The target is an EVE domain-containing protein from Chloroflexota.

Target sequence: MPSNFWMMVSNEENYRITKDRGFNLLGLKAQHRRKVQRITEGDRVLLYVSHMRKFVATATAMSSYFEAEEPIWVNEGSSGFPYHIKLKPGVILEDDQFIDANILAPRLEYVKRWNPEDWYMAFQGNLHLLPKNDFILIEEEMKKLHFGKEYVPADFTPARTRQRQRSGSRRKKTAQNQAEPAATS

Starting nanobody, numbered sequentially along the chain: EVQLVESGGGVVQPGRSLRLSCAASGFPISMYYMHWVRQAPGKGLEWIGNIAFIGTTRYNPSLKSLVTISRDDSTNTLYLQMNSLRAEDTAIYYCARELIGSPVYNPLFDYWGKGTLVTVSS

Predicted starting complex, target first:
Amino acid sequence: MPSNFWMMVSNEENYRITKDRGFNLLGLKAQHRRKVQRITEGDRVLLYVSHMRKFVATATAMSSYFEAEEPIWVNEGSSGFPYHIKLKPGVILEDDQFIDANILAPRLEYVKRWNPEDWYMAFQGNLHLLPKNDFILIEEEMKKLHFGKEYVPADFTPARTRQRQRSGSRRKKTAQNQAEPAATS
Amino acid sequence: EVQLVESGGGVVQPGRSLRLSCAASGFPISMYYMHWVRQAPGKGLEWIGNIAFIGTTRYNPSLKSLVTISRDDSTNTLYLQMNSLRAEDTAIYYCARELIGSPVYNPLFDYWGKGTLVTVSS
């Protein structure tokens, strides 16, 4: 079965608790029981910190949910975290690498029905099922920032769009033009 | 409309320094990866480096000690500082915008400037 892609919205204190434990466990609220029941091993999880409005980490679910009474996270309001899922860490950003979600929001399917200034309204609540392409886009940007020191682009071709260096038709360009920038672009 | 306009090129003596500018319009440069790329006569494209939207810079290892990329978000301008110029630095210098969501190892550039020629000649 294809994996599901989830976003967990956390406050900073609970994110720090999850981080300090090594991203090995995710706590989930009772109000999300129907969604929690859908999480299975192999599902991907994106962590978002609400006050900061930042994407901070990814992980993989290593189990379905189980119930536990151990008070690991600080309660948010009157609700605790009775549902736990084992995690394996994915990309874990350093604090100076956290991605301001505003930068990526214009590209996300999940928020496209909101005005650009109101994208954060789509992130109300603690657990969201994301489109696969949104998760992949966010995680790929995390990888660029986190693993970038070893990255040197080997190939690049000027993109020709109708909005820039103007070209009337886009037929396959000749072989001699494939690796060169359009001086006209 | 998105536009990138490079400036600051010209003839310069070996050993000197030069700063190139790239004025961007139609988008905020702070929300994209911005790159410098050059092409020497008769050669292919050579990647110089980039600046990420979080402000960190990355450089081609062969050029790292010779160049510095910066930007000024208030004027929406990207810069390339080049030091200790040599004849092999003669090239057309381009700034380019990376399409968000491009693959990690093969970035796609959706907009390029027209380039500015730097000639290093004694």
């Amino acid at each position: 079965m294809p994996s599901n892609f989830w976003m967990m919205v956390s406050n900073e204190e609970n994110y720090r608790i999850t981080k300090d434990r090594g991203f090995n466990l995710l706590g989930l609220k009772a109000q999300h029981r129907r969604k929690v029941q859908r999480i299975t091993e192999g599902d991907r999880v994106l962590l978002y910190v609400s006050h900061m409005r930042k994407f901070v980490a990814t992980a993989t679910a290593m189990s379905s949910y189980f119930e536990a009474e151990e008070p690991i996270w600080v309660n948010e309001g009157s609700s605790g975290f009775p549902y736990h899922i084992k995690l394996k860490p994915g990309v874990i950003l350093e604090d100076d690498q956290f991605i301001d979600a505003n930068i990526l929001a214009p590209r996300l399917e999940y928020v496209k029905r909101w005005n650009p200034e109101d994208w954060y309204m789509a992130f109300q609540g603690n657990l969201h099922l994301l489109p696969k392409n949104d998760f992949i886009l966010i995680e790929e940007e995390m990888k660029k920032l986190h693993f970038g020191k070893e990255y040197v682009p080997a190939d690049f071709t000027p993109a020709r769009t109708r909005q820039r260096q103007r070209s009337g038709s886009r037929r396959k360009k000749t072989a001699q033009n494939q690796a060169e920038p359009a001086a006209t672009s | 409309e998105v536009q990138l306009v490079e400036s600051g090129g010209g003839v310069v003596q070996p050993g000197r320094s030069l700063r190139l500018s790239c004025a961007a319009s139609g988008f905020p440069i702070s929300m994209y990866y911005m790159h410098w790329v050059r092409q020497a006569p008769g050669k292919g494209l050579e990647w110089i480096g980039n600046i990420a939207f979080i402000g960190t810079t990355r450089y081609n290892p062969s050029l790292k000690s010779l160049v510095t990329i910066s930007r000024d978000d208030s004027t929406n301008t990207l810069y390339l500082q080049m030091n200790s110029l040599r004849a092999e630095d003669t090239a057309i210098y381009y700034c380019a915008r990376e399409l968000i969501g491009s693959p990690v190892y093969n970035p796609l550039f959706d907009y390029w400037g027209k380039g500015t020629l730097v000639t290093v000649s004694s």

All structures and outcomes here are computed predictions, and none has been tested experimentally.

## Round 1: G101R/N106Y/F109I

In the binder's CDR3, the G101 backbone hydrogen-bonds to target E141, N106 grazes target D155, and F109 rests on target F156 while bonding backbone to backbone with A159. The changes are predicted to make the nanobody bind much worse. The variant cannot be placed reliably on the target, so there are no contacts to explain the loss.

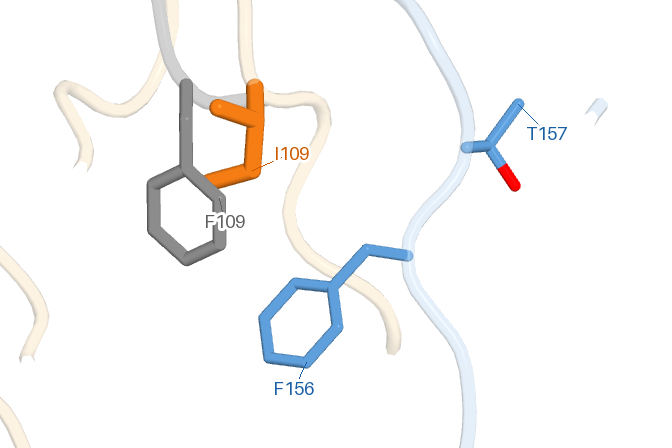
F109I beside target F156 and T157, with the old side chain in gray, the new one in orange and target residues in blue. Each close-up shows one of several predicted models, with close polar atoms joined by dashes; some don't hold up in repeat predictions, and the text doesn't count them.

## Round 2: F53S/I54V/Y105V

Binder F53, in CDR2, covers the hydrophobic target residues I99, I103 and L145. Its neighbor I54 also meets L145, while Y105 in CDR3 lies against target Y151. Applied to the running best, still the starting design, the changes strongly disfavor predicted binding.

In a shifted pose, S53 hydrogen-bonds to target E141, V54 moves to target I103, L104 and E141, and V105 stays on Y151. All three side chains are smaller, and the new bond probably cannot repay the lost nonpolar surface.

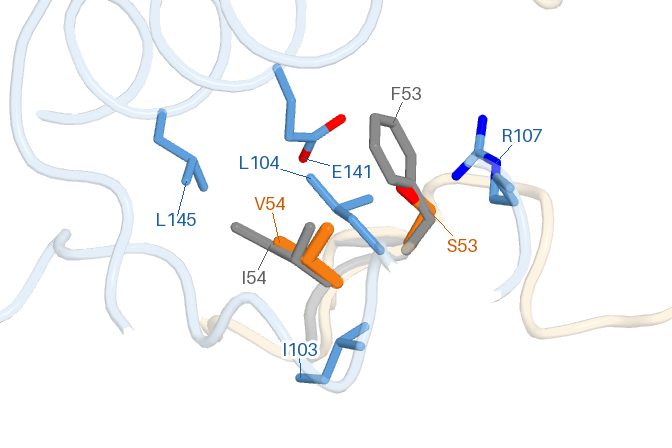
F53S and I54V among target I103, L104, E141 and L145, with the old binder superposed on the new pose.

## Round 3: I54M/V104N/F109M

Binder I54 contacts target L145, V104 sits against target K144 and Y151, and F109 engages target F156 and A159. The modelled outcome is a loss of binding.

N104 keeps both partners, but M54 and M109 make only glancing contacts, and binder Y33 and F53 slip off target L145. Weaker packing around L145 and F156 is a plausible cause.

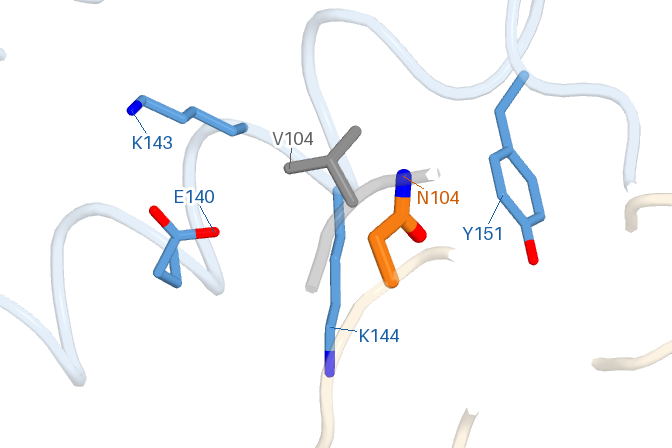
V104N beside target E140, K143, K144 and Y151.

## Round 4: Y33W/F53M/L108Q

Binder Y33, in CDR1, hydrogen-bonds to target E141 and lies against K144 and L145. F53 covers target I99, I103 and L145, and L108 in CDR3 has no lasting contact. These changes are expected to make the nanobody bind better, and the variant becomes the running best.

W33 preserves the tyrosine's contacts, M53 settles on target I103, L104 and E141, and Q108 remains free. As the pose shifts, binder M31 gains contact with target P106 and a backbone hydrogen bond to target R107. The broader indole ring may bury more surface while still donating a hydrogen bond, but no change can be credited alone.

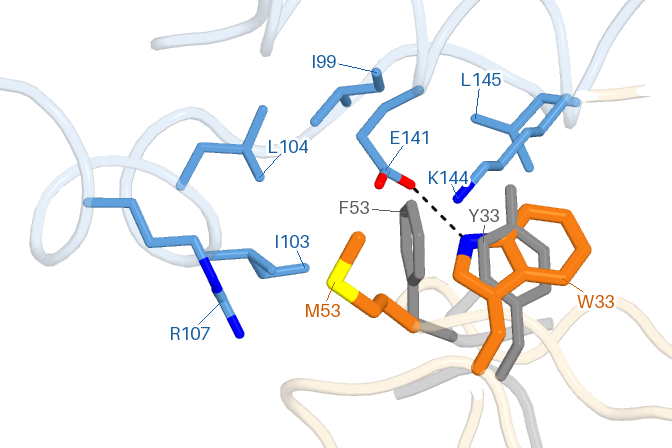
Y33W and F53M among target I103, L104, E141, K144 and L145.

## Round 5: A52P/Q108E

Binder A52, in CDR2, only brushes target L145, and Q108 has no regular partner. Applied to the running best, the pair heavily disfavors computed binding.

P52 makes no steady contact, and E108 reaches target A159. Binder M31 loses its newly gained contacts, and M53 leaves target L104. The cost may lie in this repositioning, since neither old residue contributes much directly.

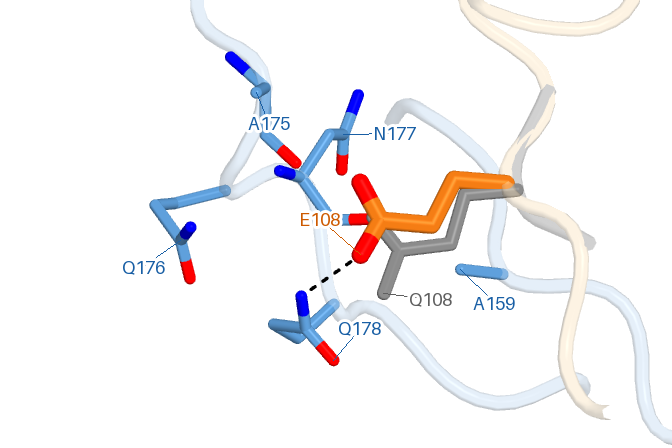
Q108E with target A159 and A175 to Q178, the old binder superposed on the new pose.

## Round 6: R58Y/Q108E

Binder R58, in CDR2, hydrogen-bonds to the target backbone at K144, L145 and G148 and leans on G148 and K149, whereas Q108 is unengaged. The predicted outcome is a large loss of binding.

Y58 retains the packing but only the bond to L145, and E108 scarcely reaches target A175. One hydroxyl probably cannot replace the several donors that arginine offers to backbone carbonyls, although Q108E, shared with round 5, may also contribute.

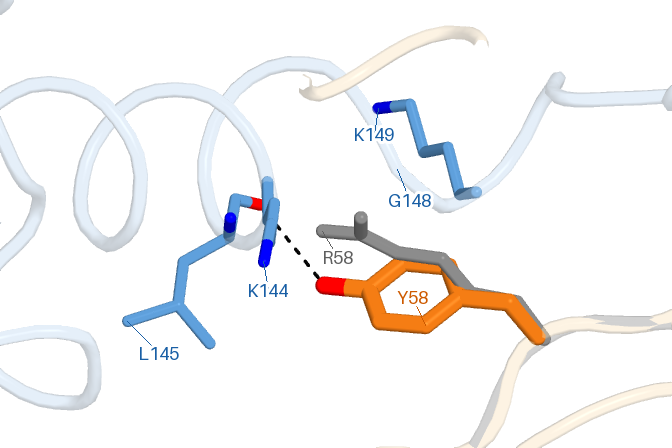
R58Y beside target K144, L145, G148 and K149, with the old binder superposed on the new pose.

## Round 7: A52P/R58Y/P107V

Binder A52 grazes target L145, R58 makes its three bonds to the target backbone, and P107 in CDR3 rests on target P153. In the prediction, the changes make the nanobody bind far worse.

P52 and V107 keep the contacts of the residues they replace, while Y58 lies on target G148 and K149 without any hydrogen bond. This loss occurs without Q108E, which strengthens the inference that the arginine matters.

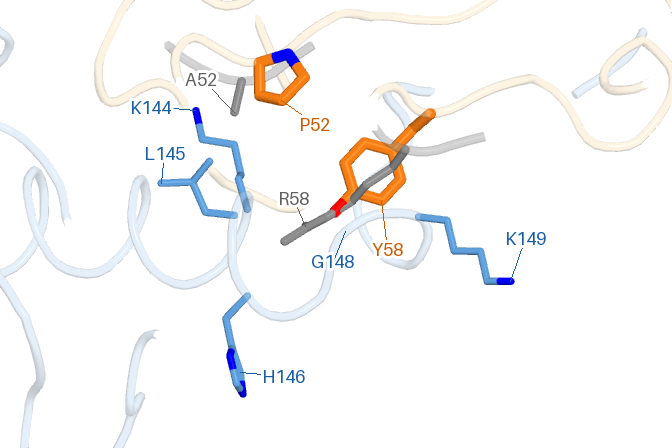
R58Y and A52P near target K144, L145, G148 and K149.

## Round 8: R58L/S102E/Y105G

Alongside R58 and its hydrogen bonds, this round alters binder S102, which has a backbone hydrogen bond to target K144, and Y105, which contacts target F147 and Y151 and has a backbone bond to the latter. Applied to the running best, the set disfavors modelled binding.

L58 still touches target G148 and K149, but its side chain cannot hydrogen-bond, and E102 and G105 hardly meet the target. Bonds vanish at all three sites, so the penalty may be shared.

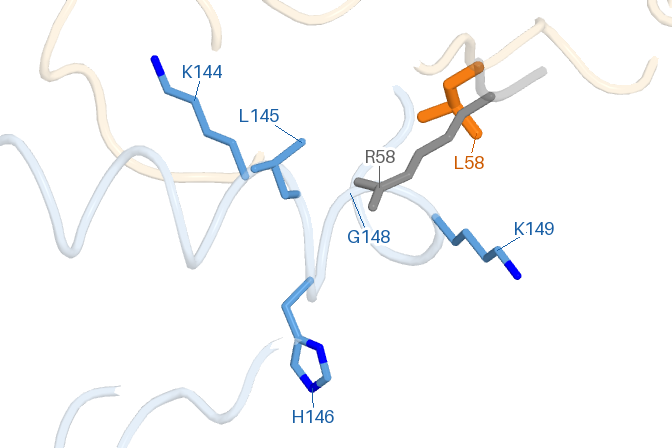
R58L beside target K144, L145, G148 and K149.

## Round 9: Y32V/E98Y/Y111W

Binder Y32, in CDR1, skims target R107. In CDR3, E98 forms a salt bridge with target K144, and Y111 lies against target R162. The computed outcome is a steep loss of binding. No dependable pose emerges, so removal of the lysine's charge partner is only a suspected cause.

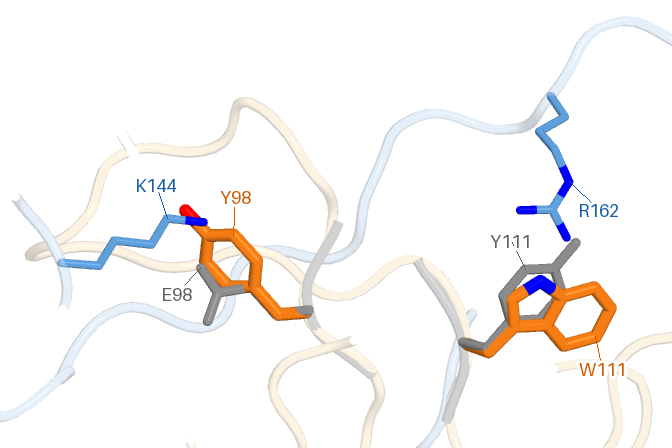
E98Y and Y111W with target K144 and R162, the variant superposed on the earlier pose.

## Round 10: L99W/Y105L/N106F

Within the binder's CDR3, L99 brushes target K144, Y105 engages target F147 and Y151, and N106 has no stable contact. The changes are predicted to make the nanobody bind worse.

L105 stays against Y151 but loses F147 and the backbone bond, while W99 and F106 touch the target only lightly. The added rings seem too peripheral to compensate for the tyrosine.

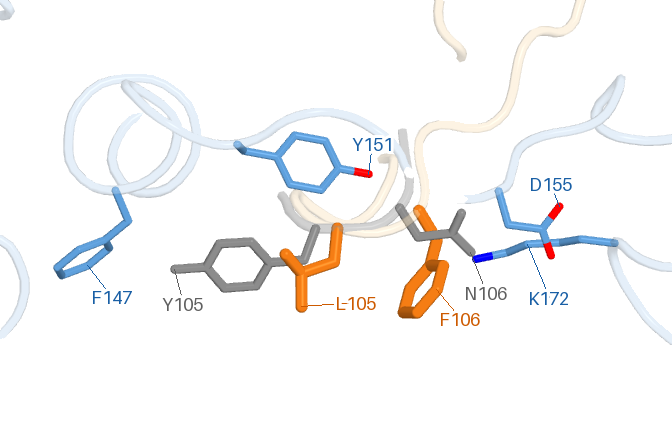
Y105L and N106F near target F147, Y151 and D155.

## Round 11: I54S/R58D/I100Q

Binder I54 contacts target Q97 and L145, R58 bonds to the target backbone, and I100 in CDR3 lies along target R107. Applied to the running best, these changes sharply disfavor predicted binding.

The variant's placement is too uncertain to assign contacts. Aspartate would be expected to suit backbone carbonyls poorly, and replacing two isoleucines with polar residues may add to the cost.

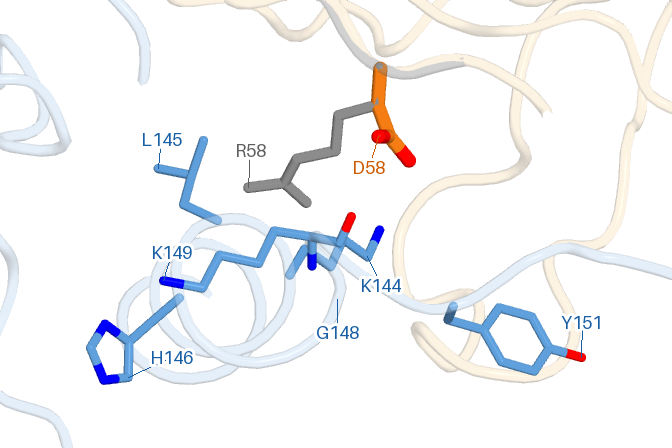
R58D with target K144, L145, G148 and K149, the variant superposed on the earlier pose.

## Round 12: I54F/R58W

Aromatic residues replace binder I54, which meets target Q97 and L145, and R58, which bonds to target K144, L145 and G148. The expected outcome is a large loss of binding. Again there is no trustworthy pose to interpret, but the result fits the idea that bulk cannot stand in for arginine's hydrogen bonds.

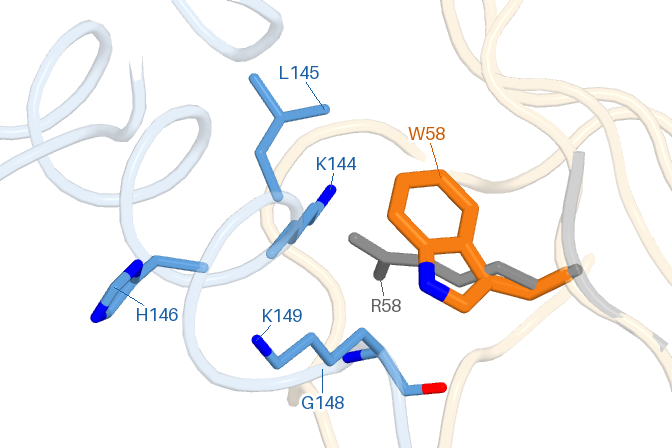
R58W with target K144, L145, G148 and K149, the variant superposed on the earlier pose.

## Round 13: M53Y/P107V

Binder M53 sits against target I103, L104 and E141, and binder P107 against target P153. As modelled, the pair makes the nanobody bind better, and both changes are carried forward.

Y53 contacts target I103, E141 and L145 and hydrogen-bonds to E141, while V107 moves to target Y151. Binder Y32 gains a hydrogen bond to target R107 as M31 loses its own, and binder E98 comes near the like-charged E141. Tyrosine plausibly combines the packing of F53 with the bond seen for S53, though its effect is not isolated.

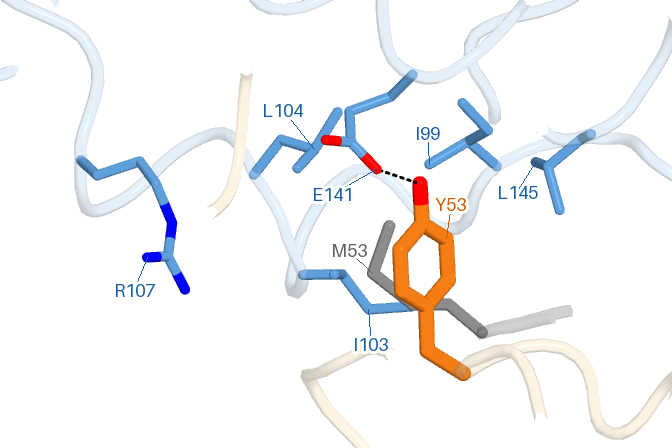
M53Y among target I103, L104, E141 and L145.

## Round 14: W33F/A52P/I54T

All three binder positions adjoin target L145: A52 grazes it, I54 rests on it, and W33 covers it and K144 while hydrogen-bonding to target E141. Applied to the running best, the changes favor predicted binding and are kept.

F33 gives up the hydrogen bond but retains the packing. P52 now sits against L145, T54 touches target Q97 and L145, and binder R58 gains contact with L145 and K149. A closer fit around the leucine may explain the gain. A52P also appears in two losing variants, so its value may depend on its neighbors.

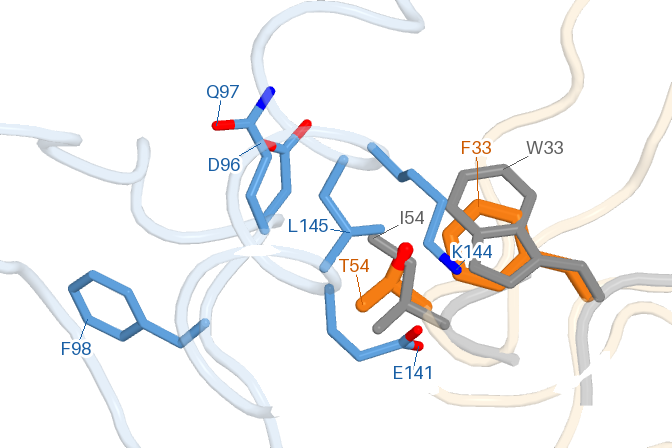
W33F and I54T near target Q97, E141, K144 and L145.

## Round 15: G101A/S102K/Q108R

Binder G101 has a backbone hydrogen bond to target E141, S102 bonds twice to target K144, and Q108 brushes target T157. The predicted outcome is a major loss of binding.

A101 only skims target L137 and E141, and neither K102 nor R108 finds a steady partner. The loop probably needs small residues to approach this helix, and a lysine near K144 may also be repelled.

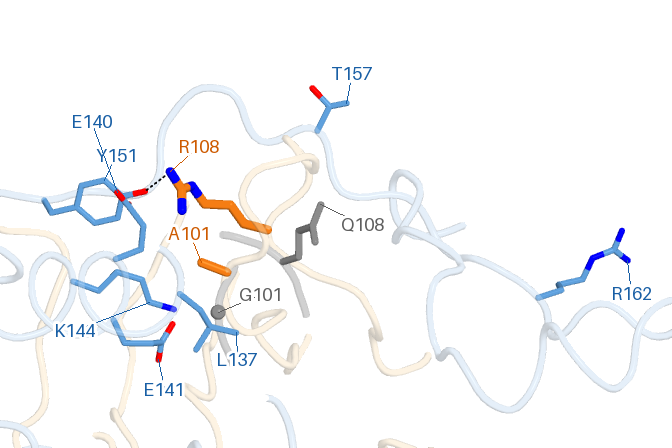
G101A and Q108R with target L137, E141, K144 and T157.

## The resulting design

The best design is that of round 14, which is predicted to bind far better than the start and differs from it by Y33F/A52P/F53Y/I54T/P107V/L108Q.

Final sequence: EVQLVESGGGVVQPGRSLRLSCAASGFPISMYFMHWVRQAPGKGLEWIGNIPYTGTTRYNPSLKSLVTISRDDSTNTLYLQMNSLRAEDTAIYYCARELIGSPVYNVQFDYWGKGTLVTVSS

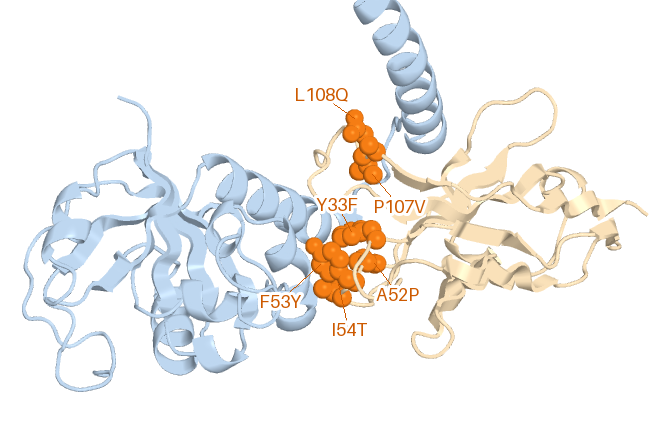
The whole final complex, with the target in pale blue, the binder in pale orange and side chains that differ from the start as orange spheres.

The predictions favor a binder built around the target's helical residues E141, K144 and L145, although the grouped changes make each positional preference an inference. On the binder, an aromatic ring at 33 covers K144 and L145, and a tyrosine at 53 spans target I99, I103 and L145 while bonding to E141. The compact P52 and T54 suit this arrangement. Polar anchoring comes from an arginine at 58 for the target backbone, a glutamate at 98 for K144, and the small G101 and S102 against the helix. A phenylalanine at 109 joins framework L45, W47 and W112 in enclosing target F156.

The predictions disfavor every variant that replaces binder R58, whether with an aromatic, aliphatic or acidic residue. They also argue against removing the charge at 98, enlarging 101 or 102, giving up the rings at 105 or 109, and placing a charge at 108.